Our target is a bacterial-like globin from Methanomicrobia.

Target sequence: MAGTLYERLGGYSVIAAVVDGLMARIAEDKRLAKYFAGHGDNSKKRLRQMLVEMICQLTRGPCFYLGRDMSTVHKGLGINGSEWQVFITHLIGELDSFAVPDEEQKDLLKLLNSIKNDIVEAP

Starting nanobody, numbered sequentially along the chain: EVQLVESGGGVVQPGGSLRLSCVASRIIVSLTVMAWYRQTPGNQRDWLATINSGGSTSYADSVKGRFTVSRDNAKNTVYLQMNSLRPEDTALYYCRDKLKNYWGQGTLVTVSS

Predicted structure:
Amino acid sequence: MAGTLYERLGGYSVIAAVVDGLMARIAEDKRLAKYFAGHGDNSKKRLRQMLVEMICQLTRGPCFYLGRDMSTVHKGLGINGSEWQVFITHLIGELDSFAVPDEEQKDLLKLLNSIKNDIVEAP
Amino acid sequence: EVQLVESGGGVVQPGGSLRLSCVASRIIVSLTVMAWYRQTPGNQRDWLATINSGGSTSYADSVKGRFTVSRDNAKNTVYLQMNSLRPEDTALYYCRDKLKNYWGQGTLVTVSS
């Protein structure tokens, strides 16, 4: 047993690289691109870093997510369950492209589903 | 500075095979995530195959069963074995260190009769 999910994923560098690829995928997807309309590069970099730190902390890495809680950050955006699934589909594709084994992918998705209700506001 | 040098491209007939090599300097291929991509004119680079530091591999659906990624740690080299080649496999093939975001210059594969 290799330890924390953070370590089994390959540590900070793998998590950061996966988030970078994920951000590129969702920025190009018409179903999700509306959440990035009008945002500059600095705003996207802040979101990228927040997501990296959040995943690092969720997986028991040596990180402290210092942003606002998930429900506050997402309040009023109207993200629905279908858009959540598009996001998860992109994440799975990115994890596959890093050859992350299925067990580690499943464990990560379980953790992300535990915060889904803080993000999704609409059916 | 990191260099990734692909080789082994060439002209081959449909149904044929080629093995591409990616020799790395100033990185250790077994300590990073190495991947192969290809690009046709006017299109984005398409991901094909990955080998991670633990030796786990993954493949795009379009190449599963035909392409195999492997590495030789003593030679600091990553390979792409391409079998049952088709005309649509014609492309410029790149290796990439996905953690450091380094790319090679590419090697051209042409599949034609």
């Amino acid at each position: 047993m290799a330890g924390t999910l953070y370590e089994r994923l390959g540590g900070y560098s793998v998590i950061a690289a996966v988030v970078d690829g994920l951000m590129a995928r969702i920025a190009e997807d018409k179903r999700l691109a509306k959440y990035f309309a009008g945002h500059g590069d600095n705003s996207k970099k802040r979101l990228r870093q927040m997501l990296v730190e959040m995943i690092c902390q969720l997986t028991r890495g040596p990180c402290f997510y210092l942003g606002r809680d998930m429900s506050t950050v997402h309040k009023g955006l109207g993200i629905n369950g279908s858009e959540w699934q598009v996001f998860i589909t992109h994440l799975i594709g990115e994890l596959d492209s890093f050859a992350v084994p299925d067990e580690e992918q499943k464990d990560l998705l379980k953790l992300l589903n535990s915060i889904k209700n803080d993000i999704v506001e609409a059916p | 500075e990191v260099q990734l040098v692909e080789s082994g491209g060439g002209v081959v007939q449909p149904g044929g095979s080629l093995r591409l090599s990616c020799v790395a300097s100033r990185i250790i291929v077994s300590l990073t995530v190495m991947a192969w991509y290809r690009q046709t004119p006017g299109n984005q680079r398409d991901w094909l195959a990955t080998i991670n530091s633990g030796g786990s591999t993954s493949y795009a659906d379009s190449v599963k069963g035909r392409f195999t990624v492997s590495r030789d740690n003593a030679k600091n080299t990553v390979y792409l074995q391409m079998n049952s080649l088709r005309p649509e496999d014609t492309a410029l093939y790149y290796c990439r260190d996905k953690l450091k975001n380094y790319w090679g210059q590419g090697t051209l594969v042409t599949v034609s009769s």

Every structure and every change in binding here is a computational prediction, and none has been confirmed by measurement.

We begin by changing the binder's S to P at position 56 and L to V at position 99. The predicted effect on binding is a large impairment. Binder S56, in CDR2, only grazes target A99 and P101, while binder L99, in CDR3, rests against target V14 and F98. The variant has no reliable pose. Proline may constrain the loop, or valine may be too short, but we cannot separate the two.

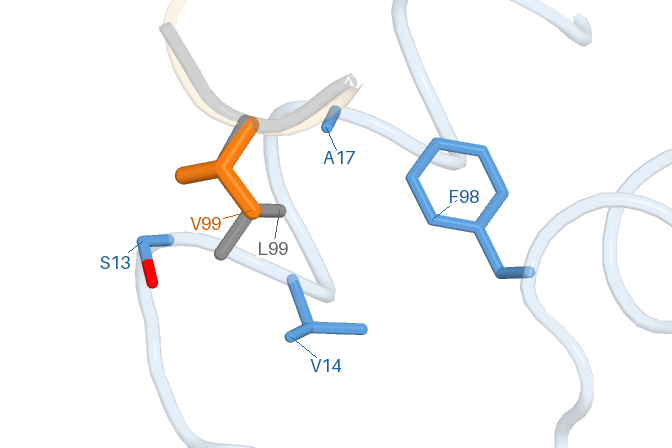
L to V at position 99, overlaid on the earlier pose near target V14 and F98, with the old side chain gray, the new one orange and the target blue. Each close-up shows one of several predicted models, with close polar atoms joined by dashes; a bond that most other predictions lack is treated as absent in the text.

For S to N at position 56 with K to A at position 98, the computed binding call is essentially no change. Binder N56 now packs against target P101. In CDR3, alanine gives up the lysine's hydrogen bonds to target S97 but still touches target F98. Perhaps a gain offsets a loss, or perhaps neither matters much. The starting design remains the running best.

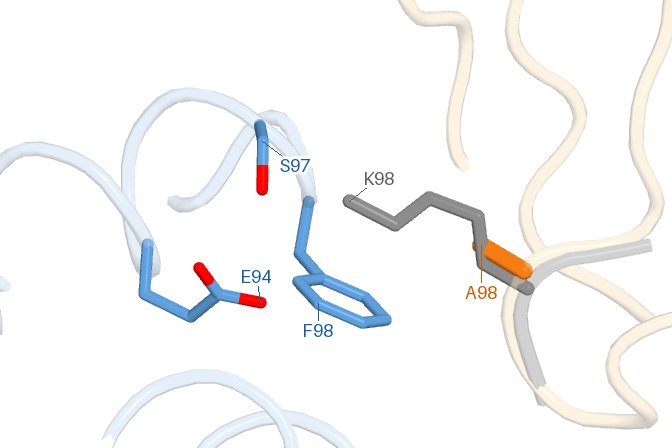
K to A at position 98, beside target S97 and F98.

When we apply T to I at position 57 and K to A at position 98, predicted binding weakens sharply. Binder T57, in CDR2, only brushes target A99, and the variant cannot be placed with confidence. Alanine was tolerated a moment ago alongside N56, so the trouble may lie in the isoleucine or in this particular combination.

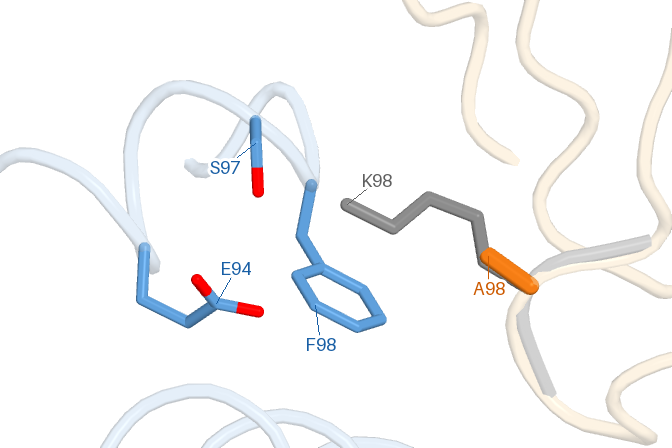
K to A at position 98, overlaid on the earlier pose by target S97 and F98.

Given T to S at position 50 and S to N at position 58, we would expect greatly diminished binding. Both sit in CDR2. Binder T50 hydrogen-bonds to the backbone of target S97 and packs against target S97, F98 and A99. Binder S58 bonds to the backbone of target D96 and touches target A99. No dependable pose emerges, possibly because backbone bonding leaves little latitude in side-chain shape.

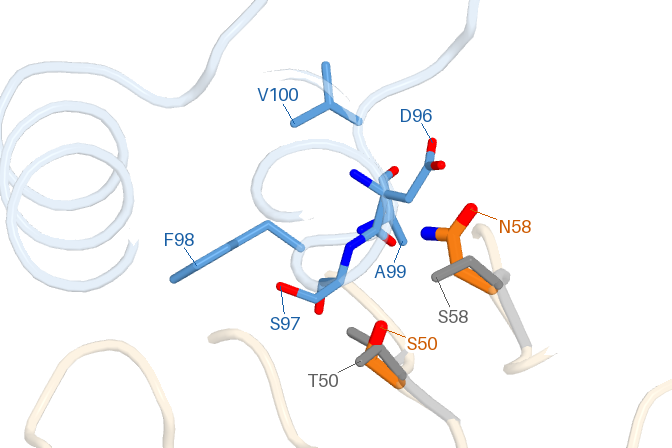
T to S at position 50 and S to N at position 58, overlaid on the earlier pose along target D96 to V100.

Carrying T to S at position 50 and L to G at position 99, the nanobody is predicted to be a far weaker binder than the running best. We have no trustworthy pose, but chemistry suggests a reason. Serine keeps threonine's hydroxyl and drops its methyl, while glycine removes the whole side chain that meets target V14 and F98. Both edits take away nonpolar surface near target F98.

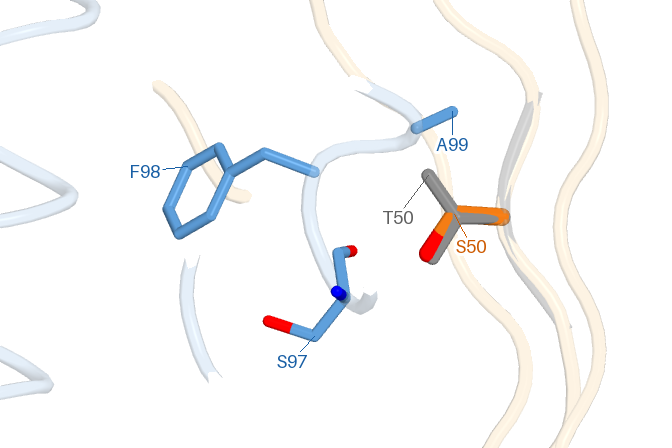
T to S at position 50, overlaid on the earlier pose by target S97, F98 and A99.

The design with N to D at position 52 and K to N at position 98 looks, in prediction, like a much worse binder than the running best. Binder N52, in CDR2, hydrogen-bonds to the backbone of target A99. Aspartate has a similar shape, but it is charged and lacks the amide's hydrogen-bond donor. That could matter, as could disturbing the lysine's bonds to target S97. The new pose is too uncertain to tell us.

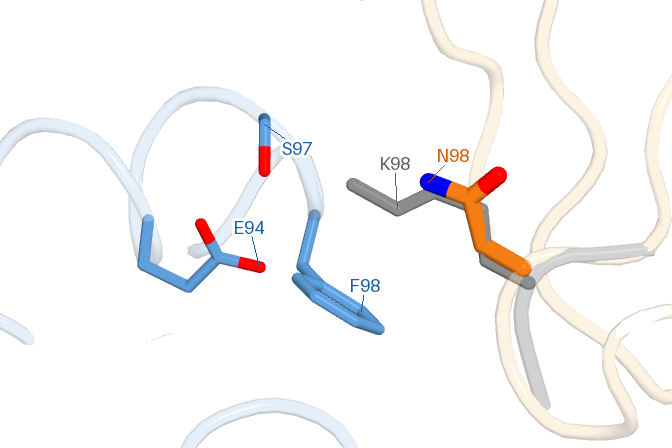
K to N at position 98, overlaid on the earlier pose near target S97 and F98.

Now take N to Q at position 52 with L to V at position 99: probably a large impairment of predicted binding, with no settled pose. Glutamine keeps the amide but may carry it too far to meet the backbone of target A99. Valine again shortens the side chain facing target V14 and F98, so either edit could be responsible.

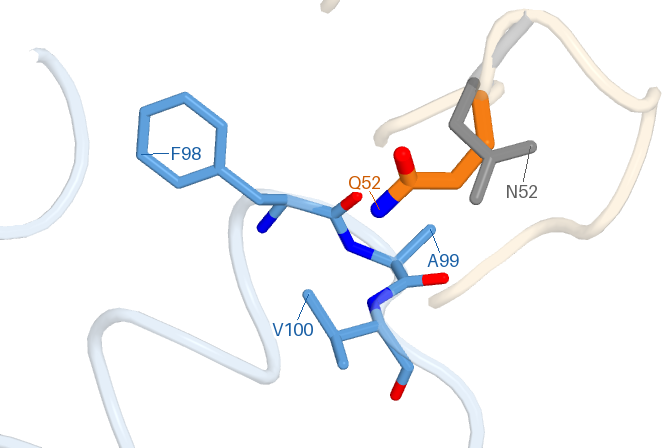
N to Q at position 52, overlaid on the earlier pose by target F98, A99 and V100.

For T to V at position 50 and S to V at position 58, the computed call is a heavy loss. The original residues both carry hydroxyls, and they bond to the backbone of target S97 and D96 respectively. Valine has no polar side-chain group to offer, which plausibly explains why no convincing pose is found.

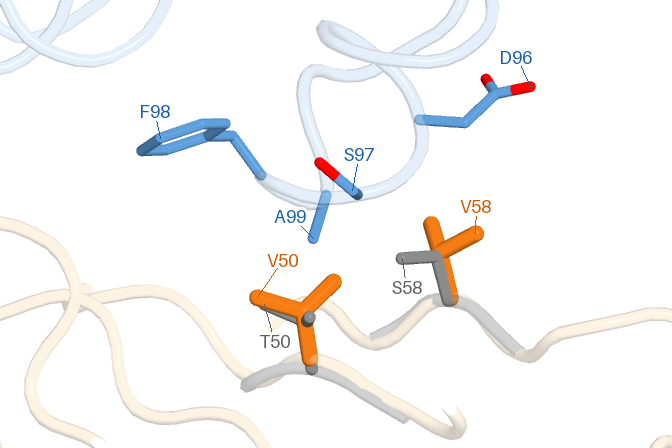
T to V at position 50 and S to V at position 58, overlaid on the earlier pose along target D96 to A99.

With N to S at position 52 and S to G at position 58, modelled binding weakens greatly. Serine has less reach than the asparagine that bonds to target A99, and glycine has no hydroxyl for target D96. The pose becomes unreliable, so simply making room here does not appear to help. We stay with the starting design.

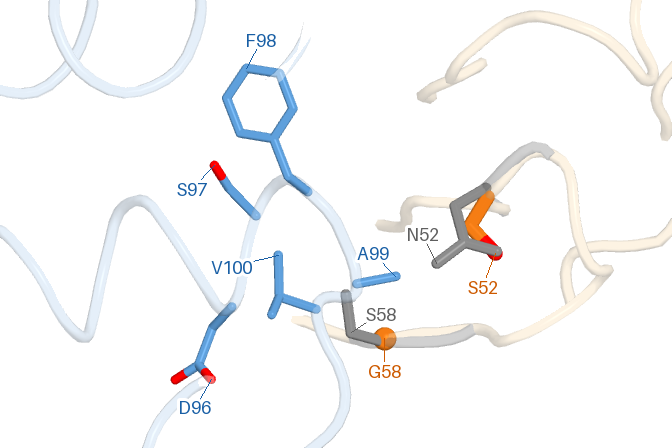
N to S at position 52 and S to G at position 58, overlaid on the earlier pose along target D96 to V100.

Given L to R at position 31 and S to N at position 56, we would expect improved binding. Binder N56 packs against target P101, which serine only grazed. Binder position 31, in CDR1, makes no steady target contact with either side chain, so the contacts do not explain any part arginine plays. Both edits go forward into the new running best, where binder N52 bonds to the backbone of target F98 as well as A99.

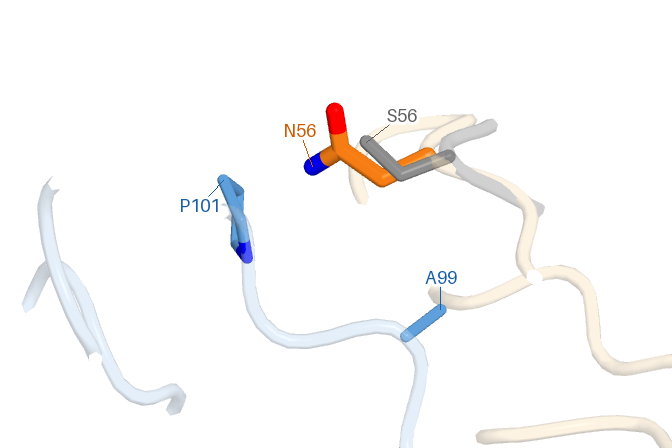
S to N at position 56, beside target A99 and P101.

Carrying N to Y at position 52 and T to W at position 57, the binder is predicted to be far weaker than the running best. Tyrosine removes the amide that suits the target backbone, and tryptophan puts a large ring where threonine just skims target A99. Lost bonding or crowding could account for the lack of a credible pose.

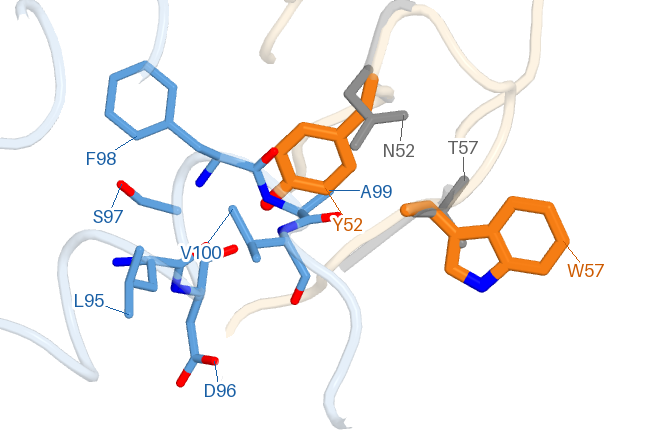
N to Y at position 52 and T to W at position 57, overlaid on the earlier pose along target L95 to V100.

We return to T to I at position 57 with K to A at position 98, and this design is predicted to bind better than the running best. Binder I57 still only brushes target A99. Binder A98 keeps its contact with target F98 and loses the lysine's bonds to target S97, so the contacts do not explain the gain. Notice that this same pair fared far worse before the binder had R31 and N56: an edit's effect can depend on its background. We carry both edits forward.

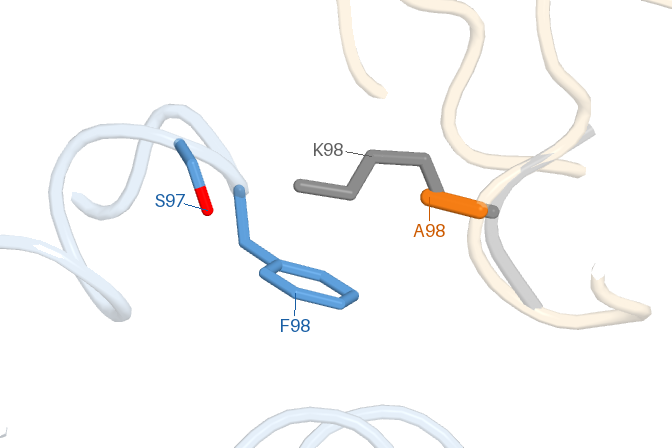
K to A at position 98, next to target S97 and F98.

Next comes T to S at position 50 with L to F at position 99: a probable impairment of predicted binding. Binder F99 adds target S13 and A17 to the leucine's contacts. Binder S50 keeps the backbone bond to target S97 but loses threonine's packing. Elsewhere, binder N52 loses its bond to target F98, and binder N56 trades packing on target A99 for a bond to its backbone. The ring's wider reach apparently does not make up for the losses in CDR2.

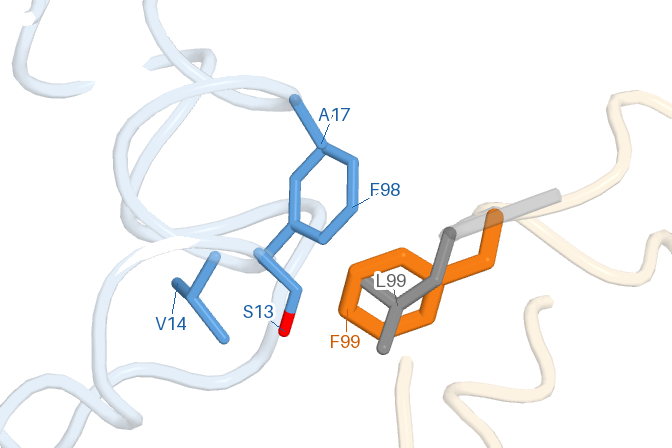
L to F at position 99, among target S13, V14, A17 and F98.

For N to W at position 56 and S to I at position 58, the computed call is a large loss. In the running best, binder N56 lies against target A99 and P101, and binder S58 bonds to the backbone of target D96. The replacements are bulkier and more hydrophobic, and isoleucine has no hydroxyl. They may fit this loop poorly, though there is no firm pose to inspect.

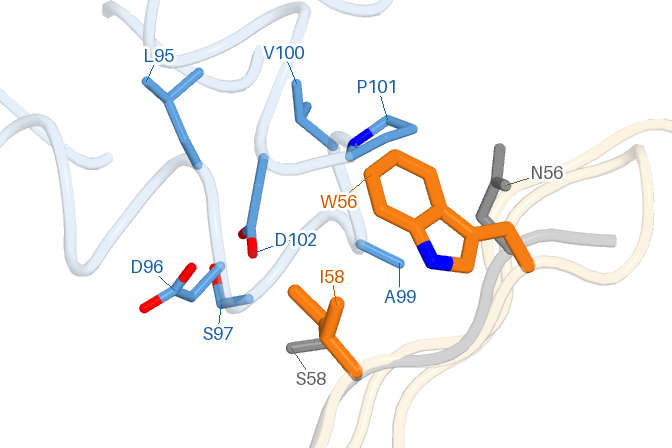
N to W at position 56 and S to I at position 58, overlaid on the earlier pose near target D96, A99 and P101.

When we apply N to L at position 52 and L to Y at position 99, predicted binding falls steeply and the pose is uncertain. Leucine is close to asparagine in size, but its side chain cannot bond to the backbone of target F98 or A99. Tyrosine brings a ring and a hydroxyl to the nonpolar patch at target V14 and F98. Either could be costly.

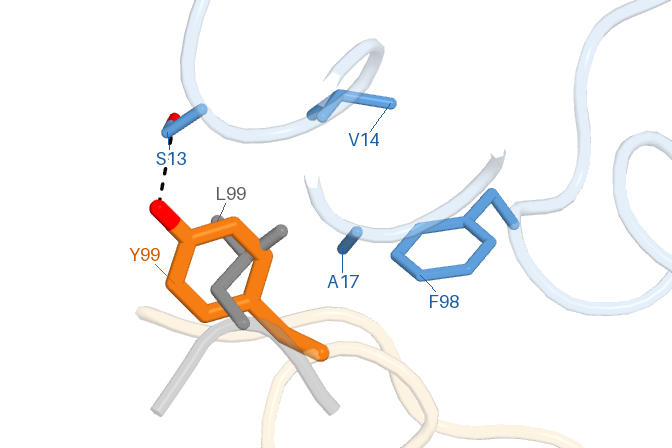
L to Y at position 99, near target S13, V14, A17 and F98.

Given N to Q at position 56 and L to I at position 99, we would expect binding to be about unaltered. Binder Q56 keeps the contact with target P101 but leaves target A99. Binder I99 holds on to target V14 and F98 and adds target S13. These conservative edits seem to preserve what matters, and the running best stands.

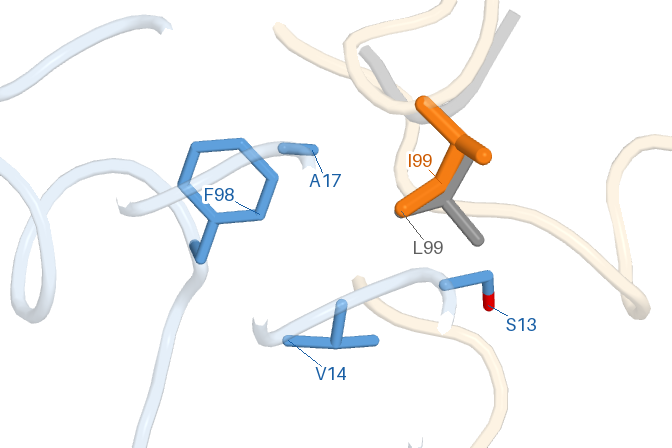
L to I at position 99, among target S13, V14, A17 and F98.

Carrying N to Y at position 56 and A to L at position 98, the binder is predicted to be much weaker than the running best, and its placement is unresolved. Tyrosine may crowd target A99 and P101. Leucine's branching may fit poorly beside target F98, although length alone is an unlikely cause, since lysine was accommodated there.

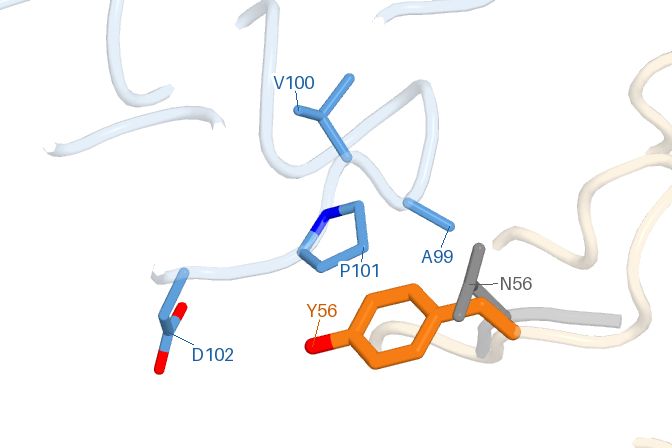
N to Y at position 56, overlaid on the earlier pose along target A99 to D102.

The design with V to T at position 33 and L to F at position 99 looks, by computation, like a far worse binder than the running best. Binder V33, in CDR1, packs against target F98, and threonine swaps one of its methyls for a hydroxyl. Phenylalanine allowed a pose earlier, whereas here none is reliable. That casts suspicion on a polar group beside the target's ring, without isolating it.

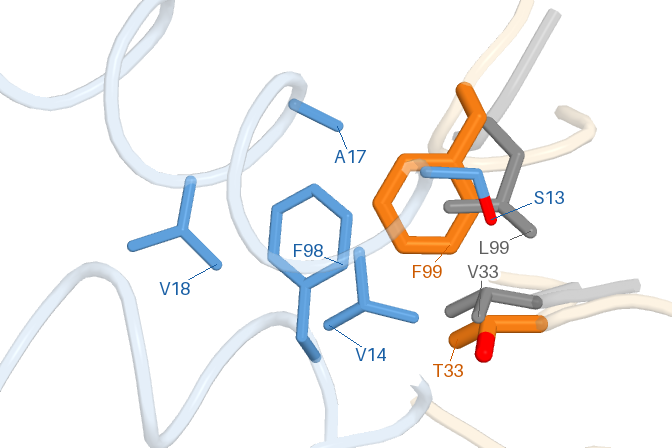
V to T at position 33 and L to F at position 99, overlaid on the earlier pose near target V14, A17 and F98.

The overall best therefore carries L to R at position 31, S to N at position 56, T to I at position 57 and K to A at position 98. It is predicted to bind far better than the start, with moderate confidence in the interface.

Final sequence: EVQLVESGGGVVQPGGSLRLSCVASRIIVSRTVMAWYRQTPGNQRDWLATINSGGNISYADSVKGRFTVSRDNAKNTVYLQMNSLRPEDTALYYCRDALKNYWGQGTLVTVSS

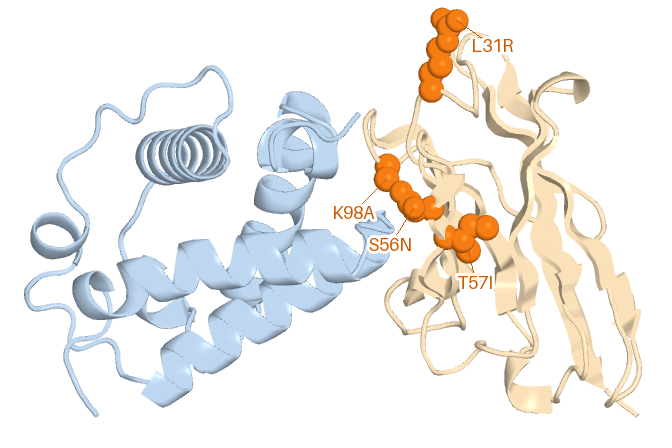
The whole final complex, with the target pale blue, the binder pale orange and the side chains that differ from the start as orange spheres.

So what does this target want? The predictions favor a binder that grips the helix end and loop from target D96 to P101, and also reaches target V14 on another helix. The target's backbone is met by compact polar side chains: binder T50 for target S97, binder N52 for target F98 and A99, and binder S58 for target D96. Target F98 is surrounded by binder V33, T50, A98 and L99, while the binder's framework W47 rests on target D96 and S97.

At binder position 56, the predictions favor an amide, asparagine or glutamine, against target P101. At binder position 99, they favor a medium aliphatic side chain, leucine or isoleucine. Alanine suffices at binder position 98 in a suitable background, and binder R31 and I57 belong to the best design without any contact that explains their value.

The predictions argue against replacing binder T50, N52 or S58, making position 33 polar, shrinking position 99, or putting aromatic rings at positions 52, 56, 57 or 99. Because every design changed two residues together, treat these as patterns across designs, with no single edit's effect established.